The target was a DUF2018 domain-containing protein from Campylobacterota, possibly a single domain of it: MKLFDDDDFMVTSPKENFFAISKTANINIVEMELEKMLERLAVAEKMLEDKGLEEEFDRTYSIMRADVTELENRVNSIFIELVGNIVTQCE

The starting design was a 93-residue minibinder: SLRRIFRELLRTVRSPEELEEFFRERARERPGRPPHEIDERRFRRSIRKLWELVRRARRGGRVNVEFVLRFIQILLQVLVVSEEEEERRRRRQ

Here is the predicted structure of the unmutated complex.
């Protein structure tokens, strides 16, 4: 079984790679990284509420959902950051 | 292969800046085109995390090679949009 080669590198996405790693990585590391991401989201949402930007956020989200290319690139960047966080903690 | 890429990184790359350039050069060699916009801040942070892993491996420290290869793969993927990925995105719009 070939684990990786140049031809296979474009058949899997950052999302698919993240989930493949999370199935075999130490579950405590994966859960901790998820919890940290959720904490950061909660803080970001608090700031939006305090600034009265909730409706603007919802509108922006809808616009970005319609233009999936940019949103997909941004989500992929987050998956890559998650992978990097997990991989550096695994030995 | 990704294993050859990792071995070459271990042998030749001496800084995070050289590591970033190594990835950008190899991305230009791949079929496809660069994305219009990437999250440069996150990309650079991820390159520095890979640099930490390269230094650890050079010092004889333990790294999970399979995970490192997956990390290398997705760092290359962020720099290249394949023709197949572009067509899939078009069908969803």
């Amino acid at each position: 079984m070939k684990l990786f080669d140049d031809d296979d590198f474009m058949v899997t996405s950052p999302k698919e790679n993240f989930f493949a790693i999370s199935k075999t990585a130490n579950i405590n590391i994966v859960e901790m990284e998820l919890e940290k991401m959720l904490e950061r989201l909660a803080v970001a949402e608090k700031m939006l509420e305090d600034k009265g930007l909730e409706e603007e956020f919802d509108r922006t989200y809808s616009i970005m959902r319609a233009d999936v290319t940019e949103l997909e690139n941004r989500v992929n960047s987050i998956f890559i950051e998650l992978v990097g966080n997990i991989v550096t903690q695994c030995e | 292969s990704l294993r050859r890429i990792f071995r070459e990184l271990l042998r030749t790359v001496r800084s995070p800046e050289e590591l970033e350039e190594f990835f950008r050069e190899r991305a230009r060699e791949r079929p496809g085109r660069p994305p219009h916009e990437i999250d440069e801040r996150r990309f650079r942070r991820s390159i520095r995390k890979l640099w930490e892993l390269v230094r650890r491996a050079r010092r004889g420290g333990r790294v999970n090679v399979e995970f490192v290869l997956r990390f290398i793969q997705i760092l290359l993927q962020v720099l290249v949009v394949s023709e197949e990925e572009e067509e899939r995105r078009r069908r969803r719009q």

The site was largely helical, spanning target residues from Asp6 to Ala25 and from Asn73 to Glu91. Binder helix 4 lay across both stretches, from target Phe9 and Ile21 to Ile80 and Val87, while binder helix 3 followed the target from Ser77 to Thr88. All structures and effects on binding described here were computed predictions, and none was measured.

## Variant 1: F71Y+I74A

F71Y+I74A was expected to hurt binding. In binder helix 4, Ile74 had rested against target Pro14, Asn17, Ile80 and Val83, whereas alanine reached only Ile80. Tyr71 kept the phenylalanine's contacts with target Val83 and Gly84 and added Ile80. Lost nonpolar packing at position 74 was a plausible cause, although the new hydroxyl may also have suited these surroundings poorly.

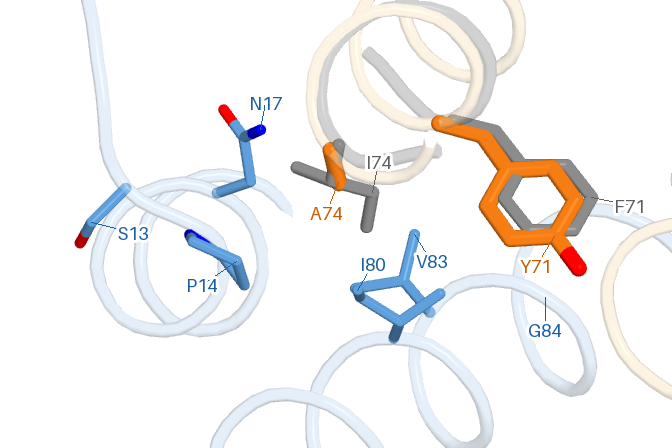
I74A and F71Y near target Pro14, Asn17, Ile80, Val83 and Gly84, with old side chains gray, new ones orange and target residues blue. The close-ups each come from a single predicted structure, whose polar contacts are dashed; the text goes by what most predictions agree on, which may be fewer bonds.

## Variant 2: R42A+L53N+L69F

R42A+L53N+L69F gave a poorer predicted binder. In helix 3, Ala42 gave up the arginine's salt bridge to target Glu81 and its packing against Ser77 and Ile78. Polar Asn53 only grazed target Val87 and Thr88, which leucine had covered. Position 69 made no lasting contact with either side chain. The binder also moved, so the helix 3 losses were likely but unseparated causes.

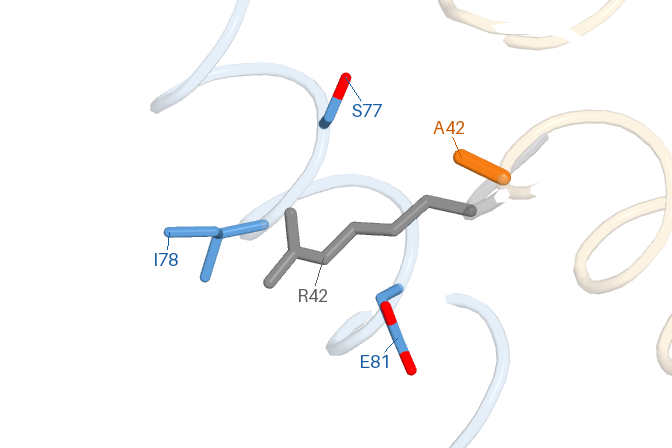
R42A beside target Ser77, Ile78 and Glu81.

## Variant 3: R30K+F67W+L76V

R30K+F67W+L76V was computed to be unfavorable. Lys30, in a binder loop, traded packing against target Asp6 and Phe9 for an Asp6 salt bridge and contact with Met10. In helix 4, Trp67 kept the phenylalanine's neighbors and hydrogen-bonded to target Thr24, while Val76 still touched Phe9. Binder Gln73 lost its bond to the Phe9 backbone, but these mixed changes offered no clear explanation.

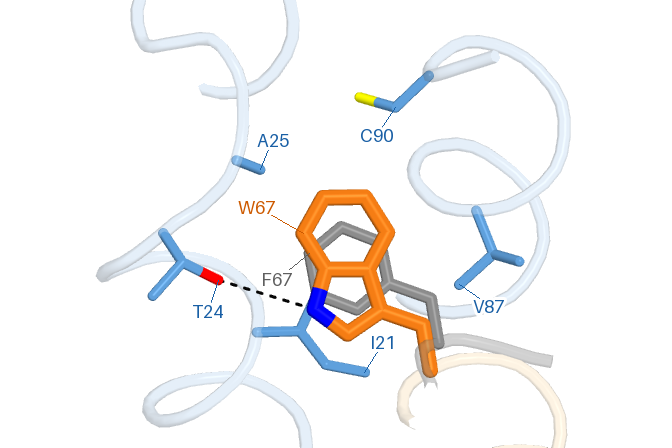
F67W among target Ile21, Thr24, Ala25, Val87 and Cys90.

## Variant 4: E37F+Q73S+L75F

E37F+Q73S+L75F was expected to help, and it became the working design. Replacing Glu37, in the binder's first strand, removed a negative charge near target Glu70, perhaps relieving repulsion. Ser73 kept contact with target Phe9 and a hydrogen bond to Asn17, though it lost the glutamine's bonds to Phe9 and Thr12. Phe75 met target Ile80 as leucine had. Elsewhere, binder Arg56 gained a bond to the target's Cys90 backbone. No single substitution could be credited.

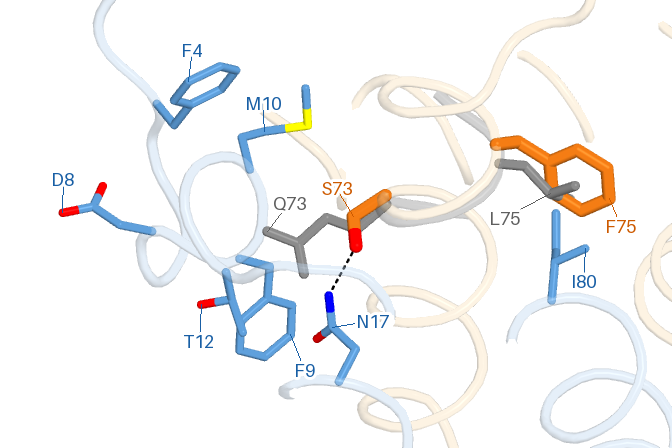
Q73S and L75F with target Phe9, Thr12, Asn17 and Ile80.

## Variant 5: S46A+L53G

S46A+L53G was computed to be strongly unfavorable, and the binder could no longer be placed reliably. Ser46 had only brushed target Ile80 and Glu81, whereas Leu53 had covered Val87 and Thr88. Glycine offers no side chain for packing and tends to destabilize helices. Together with variant 2, this suggested that position 53 needed nonpolar bulk.

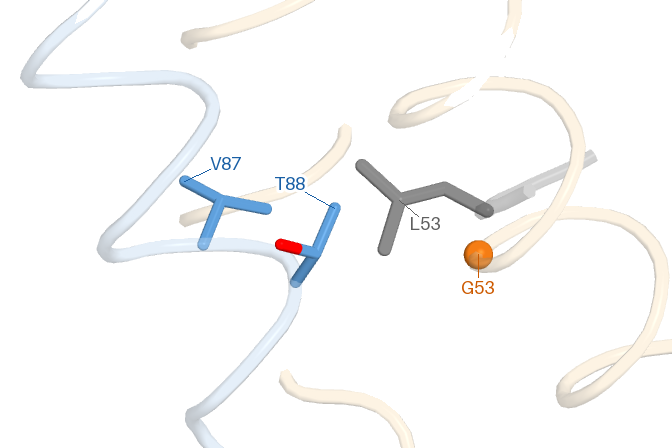
L53G opposite target Val87 and Thr88.

## Variant 6: R30S+K49M+S73R

R30S+K49M+S73R left predicted binding about the same, so the working design stayed. Ser30 lost a faint contact with target Met10. In helix 3, Met49 retained the lysine's contacts with target Gly84 and Thr88 and added Glu81 and Asn85, suggesting that a long uncharged chain could serve here. Arg73 exchanged the serine's Phe9 contact and Asn17 bond for glancing contacts. The binder settled differently, and gains may have offset losses.

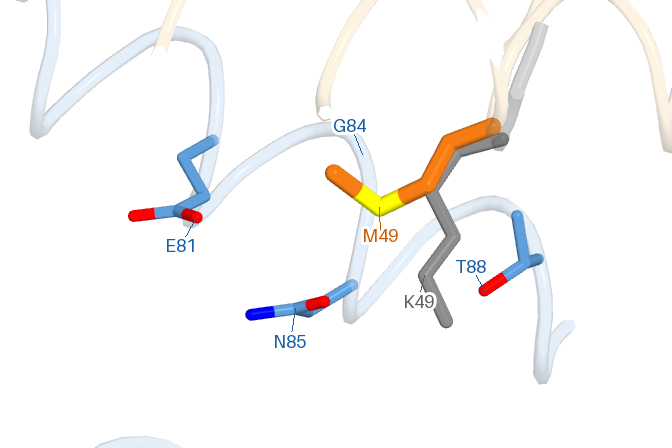
K49M alongside target Glu81, Gly84, Asn85 and Thr88.

## Variant 7: F67Y+S73N

With F67Y+S73N, the computed effect was roughly neutral, and neither substitution was kept. Tyr67 preserved packing against target Ile21, Thr24, Ala25, Val87 and Cys90 while adding hydrogen bonds to Thr24 and Ala25. Asn73 lost the serine's bond to target Asn17, and binder Arg56 lost its bond to Cys90. New hydrogen bonds often just replace bonds to water, so they need not bring a gain.

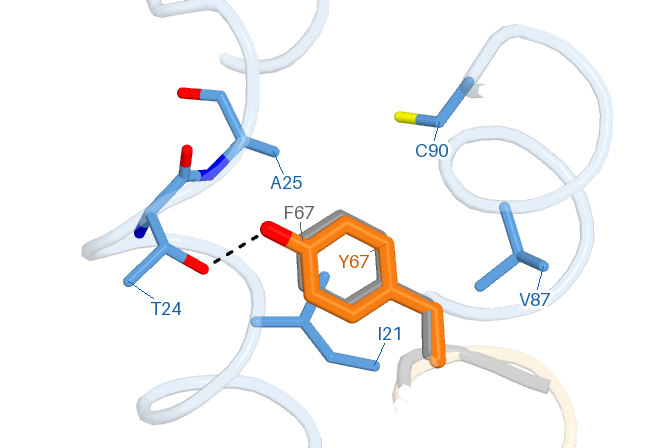
F67Y surrounded by target Ile21, Thr24, Ala25, Val87 and Cys90.

## Variant 8: F37H+R62Q+V78Y

F37H+R62Q+V78Y was a poorer predicted binder than the working design. Gln62, in a binder loop, lost the arginine's salt bridge to target Glu91. His37, like phenylalanine, touched the target only lightly. In the second strand, Tyr78 reached target Ser13, Pro14, Asn76 and Ile80, far more than valine had. The lost charge pair may have outweighed this, or the larger ring may have fitted awkwardly.

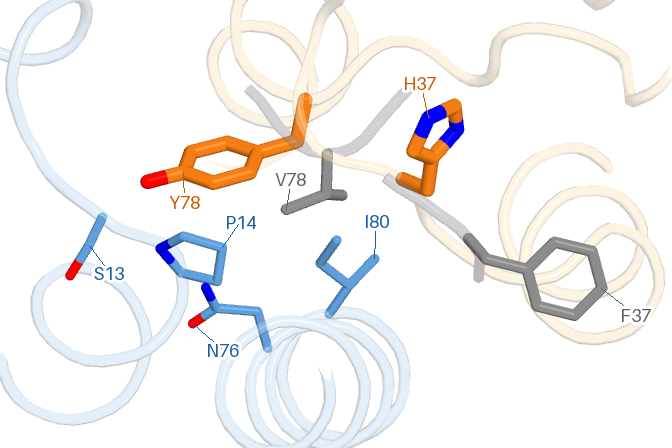
V78Y and F37H, shown with target Ser13, Pro14, Asn76 and Ile80.

## Variant 9: R56T+F71I+F75I

R56T+F71I+F75I was expected to hurt severely, and no trustworthy complex emerged. Arg56, in helix 3, had hydrogen-bonded to the backbone of target Thr88 and Cys90. Phe71 had lain against target Ile80, Val83 and Gly84, and Phe75 against Ile80. Threonine probably lacked the arginine's reach, and branched isoleucines could hardly mimic flat rings, but the individual costs remained unknown.

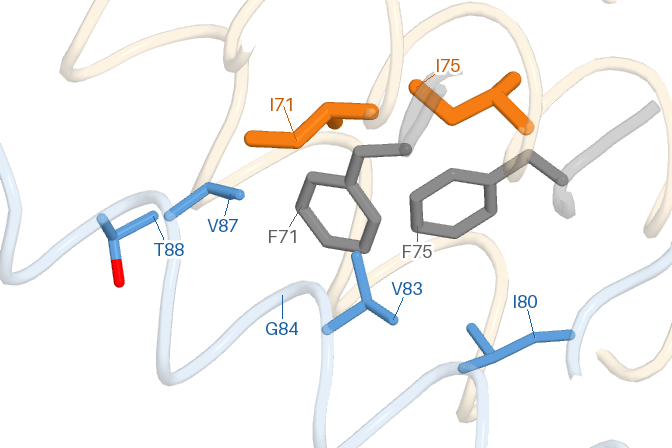
F71I and F75I near target Ile80, Val83 and Gly84.

## Variant 10: R3H+R56V

The pair R3H+R56V was computed to be unfavorable. Position 3, in helix 1, stayed marginal, with histidine skimming target Phe4 and Asp6. Val56 lost the arginine's backbone bonds to target Thr88 and Cys90, and binder Glu52 also left Thr88. Valine's side chain cannot donate hydrogen bonds, which made position 56 the likelier cause.

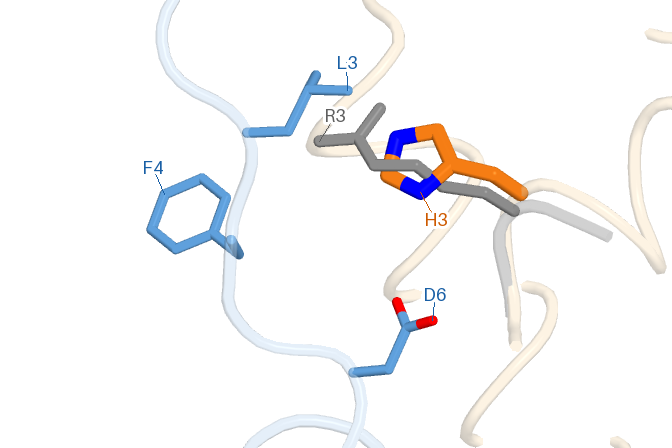
R3H next to target Leu3, Phe4 and Asp6.

## Variant 11: R56L+F75W

R56L+F75W produced a much poorer predicted binder. Leu56 made no lasting target contact, binder Glu52 again left Thr88, and binder Arg62 lost its salt bridge to Glu91. Trp75 still met target Ile80, though its bulk may have added strain. Every replacement of Arg56 had accompanied a decline, suggesting that this end of the site favored a long hydrogen-bond donor.

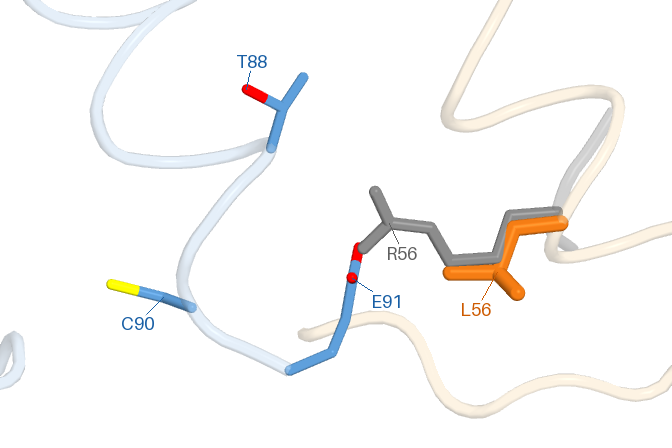
R56L facing target Thr88, Cys90 and Glu91.

## Variant 12: R70I+S73N

R70I+S73N was expected to hurt. In helix 4, Arg70 had stretched across target Phe9, Asn17, Ala20 and Ile21 and hydrogen-bonded to Asn17. Isoleucine kept only packing against Asn17 and Ile21. Asn73 turned to target Met10, giving up the serine's Asn17 bond. Because S73N had been tolerated in variant 7, the loss of Arg70 was the more probable explanation.

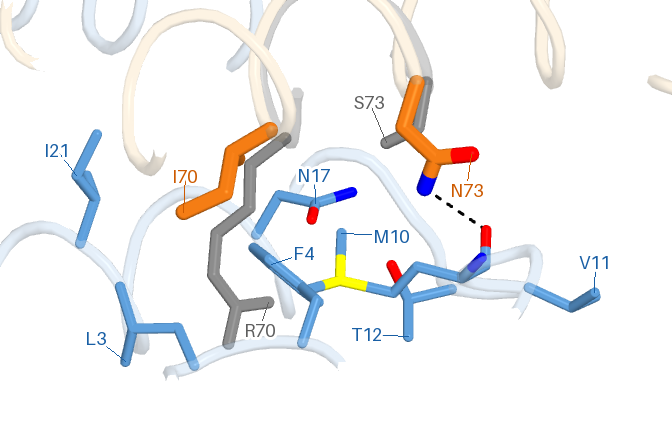
R70I and S73N with target Met10, Asn17 and Ile21.

## Variant 13: H36Y+N64P

H36Y+N64P made a better predicted binder and was carried forward as the working design. In the first strand, His36 had touched target Asn73, whereas Tyr36 lay against Ser13, Pro14 and Asn76. In the loop before helix 4, Asn64 had only grazed target Glu91, while Pro64 nestled against Cys90 and Glu91. Both rings extended the packing, and proline may have stiffened the loop, but their contributions were not separated.

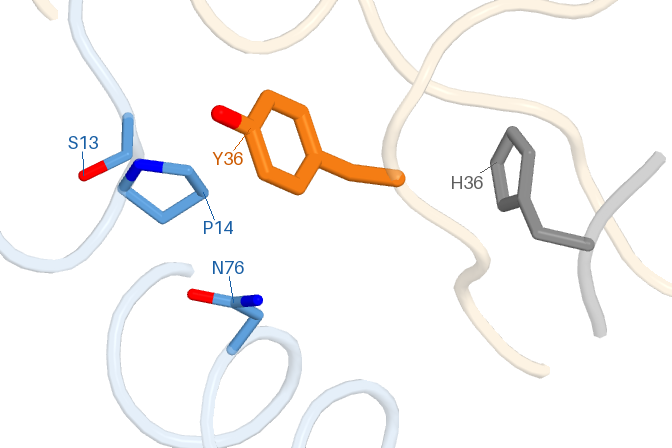
H36Y near target Ser13, Pro14 and Asn76, with the old binder laid onto the new pose.

## Variant 14: K49D+F71V+Q77L

For K49D+F71V+Q77L, the computed effect was highly unfavorable, with no dependable placement of the binder. Lys49 had touched target Gly84 and Thr88 and hydrogen-bonded to Asn85; aspartate was shorter and brought negative charge toward target Glu81. Val71 removed the ring that had covered target Val83 and Gly84. Leu77 could not reproduce the glutamine's bonds to the target backbone at Phe9 and Thr12. Any of these could have contributed.

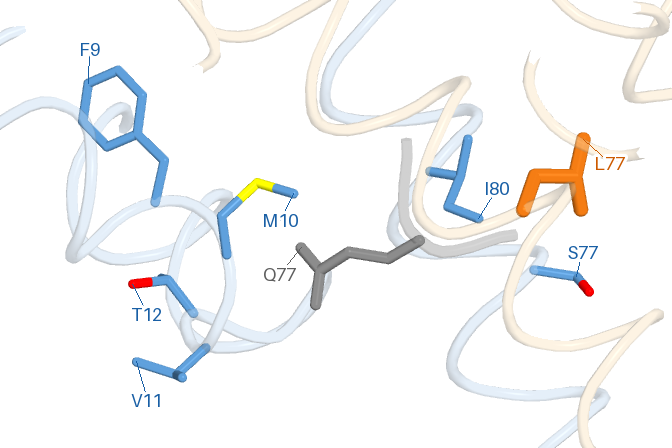
Q77L near target Phe9, Met10, Val11 and Thr12, with the variant laid onto the earlier design's pose.

## Variant 15: F67L+R70K

F67L+R70K was expected to hurt binding. Leu67 kept most of the phenylalanine's neighbors but lost target Thr24. Lys70 retained only target Ala20 and Ile21, losing Phe4, Phe9 and the Asn17 hydrogen bond. As with isoleucine in variant 12, the replacement covered less than arginine had. Positive charge alone apparently did not preserve these contacts, although Leu67 may have shared the cost.

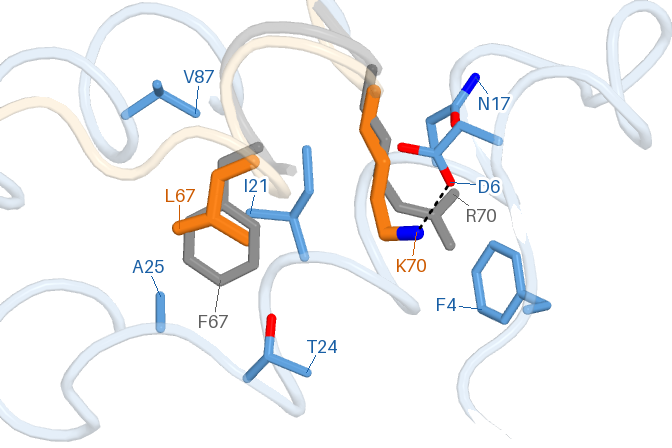
F67L and R70K among target Phe4, Asn17, Ile21, Thr24, Ala25 and Val87.

## Variant 16: R30I+E52Q+L76I

R30I+E52Q+L76I made little difference to predicted binding and was not adopted. Ile30 lost a slight contact with target Met10, Gln52 loosened against Thr88, and Ile76 exchanged packing against Met10 for a light touch on Val11. These binder positions seemed to be peripheral and fairly tolerant.

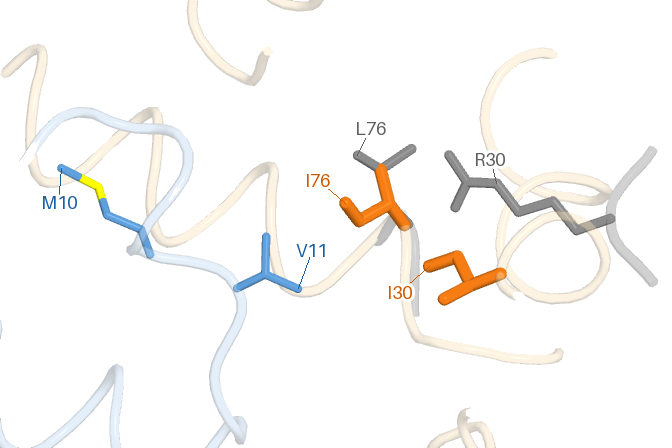
L76I and R30I near target Met10 and Val11.

## The resulting design

The best design overall was variant 13, which combined H36Y+E37F+N64P+Q73S+L75F. It was a better predicted binder than the start, and its interface was modelled with confidence.

Its sequence was: SLRRIFRELLRTVRSPEELEEFFRERARERPGRPPYFIDERRFRRSIRKLWELVRRARRGGRVPVEFVLRFISIFLQVLVVSEEEEERRRRRQ

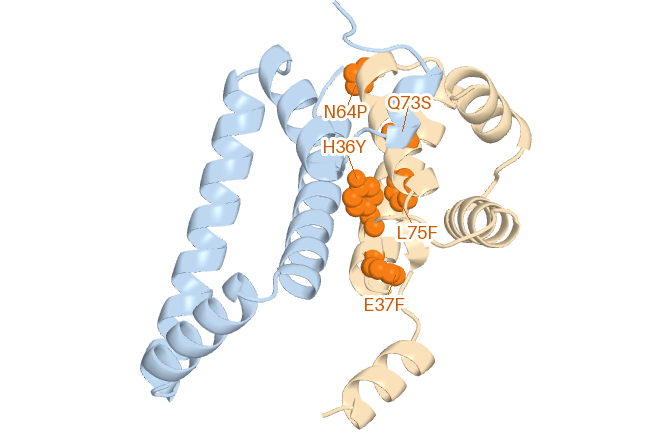
The whole final complex, with the target pale blue, the binder pale orange and side chains that differ from the start as orange spheres.

## What the predictions favored

The predictions favored a largely nonpolar center, although grouped substitutions made each position's role an inference. On the binder, this meant phenylalanine or tyrosine at 67 against target Ile21, Thr24 and Val87, Phe71 over Val83 and Gly84, Ile74 between Pro14 and Ile80, and Leu53 against Val87 and Thr88.

Around that center, they favored long polar side chains: binder Arg56 reaching the target backbone at Thr88 and Cys90, Arg70 spanning Phe9 to Ile21 and bonding to Asn17, Gln77 meeting the Phe9 and Thr12 backbone, and Arg42 paired with Glu81. Tyr36, Phe37, Pro64, Ser73 and Phe75 came with predicted gains, while binder positions 30, 52 and 73 allowed some variety, and 49 accepted methionine.

The changes to avoid were shrinking the central nonpolar side chains, replacing Arg56 or Arg70, and putting branched aliphatic residues at 71. Acidic residues near target Glu70 or Glu81 also looked undesirable, and added contacts alone did not ensure a better predicted binder.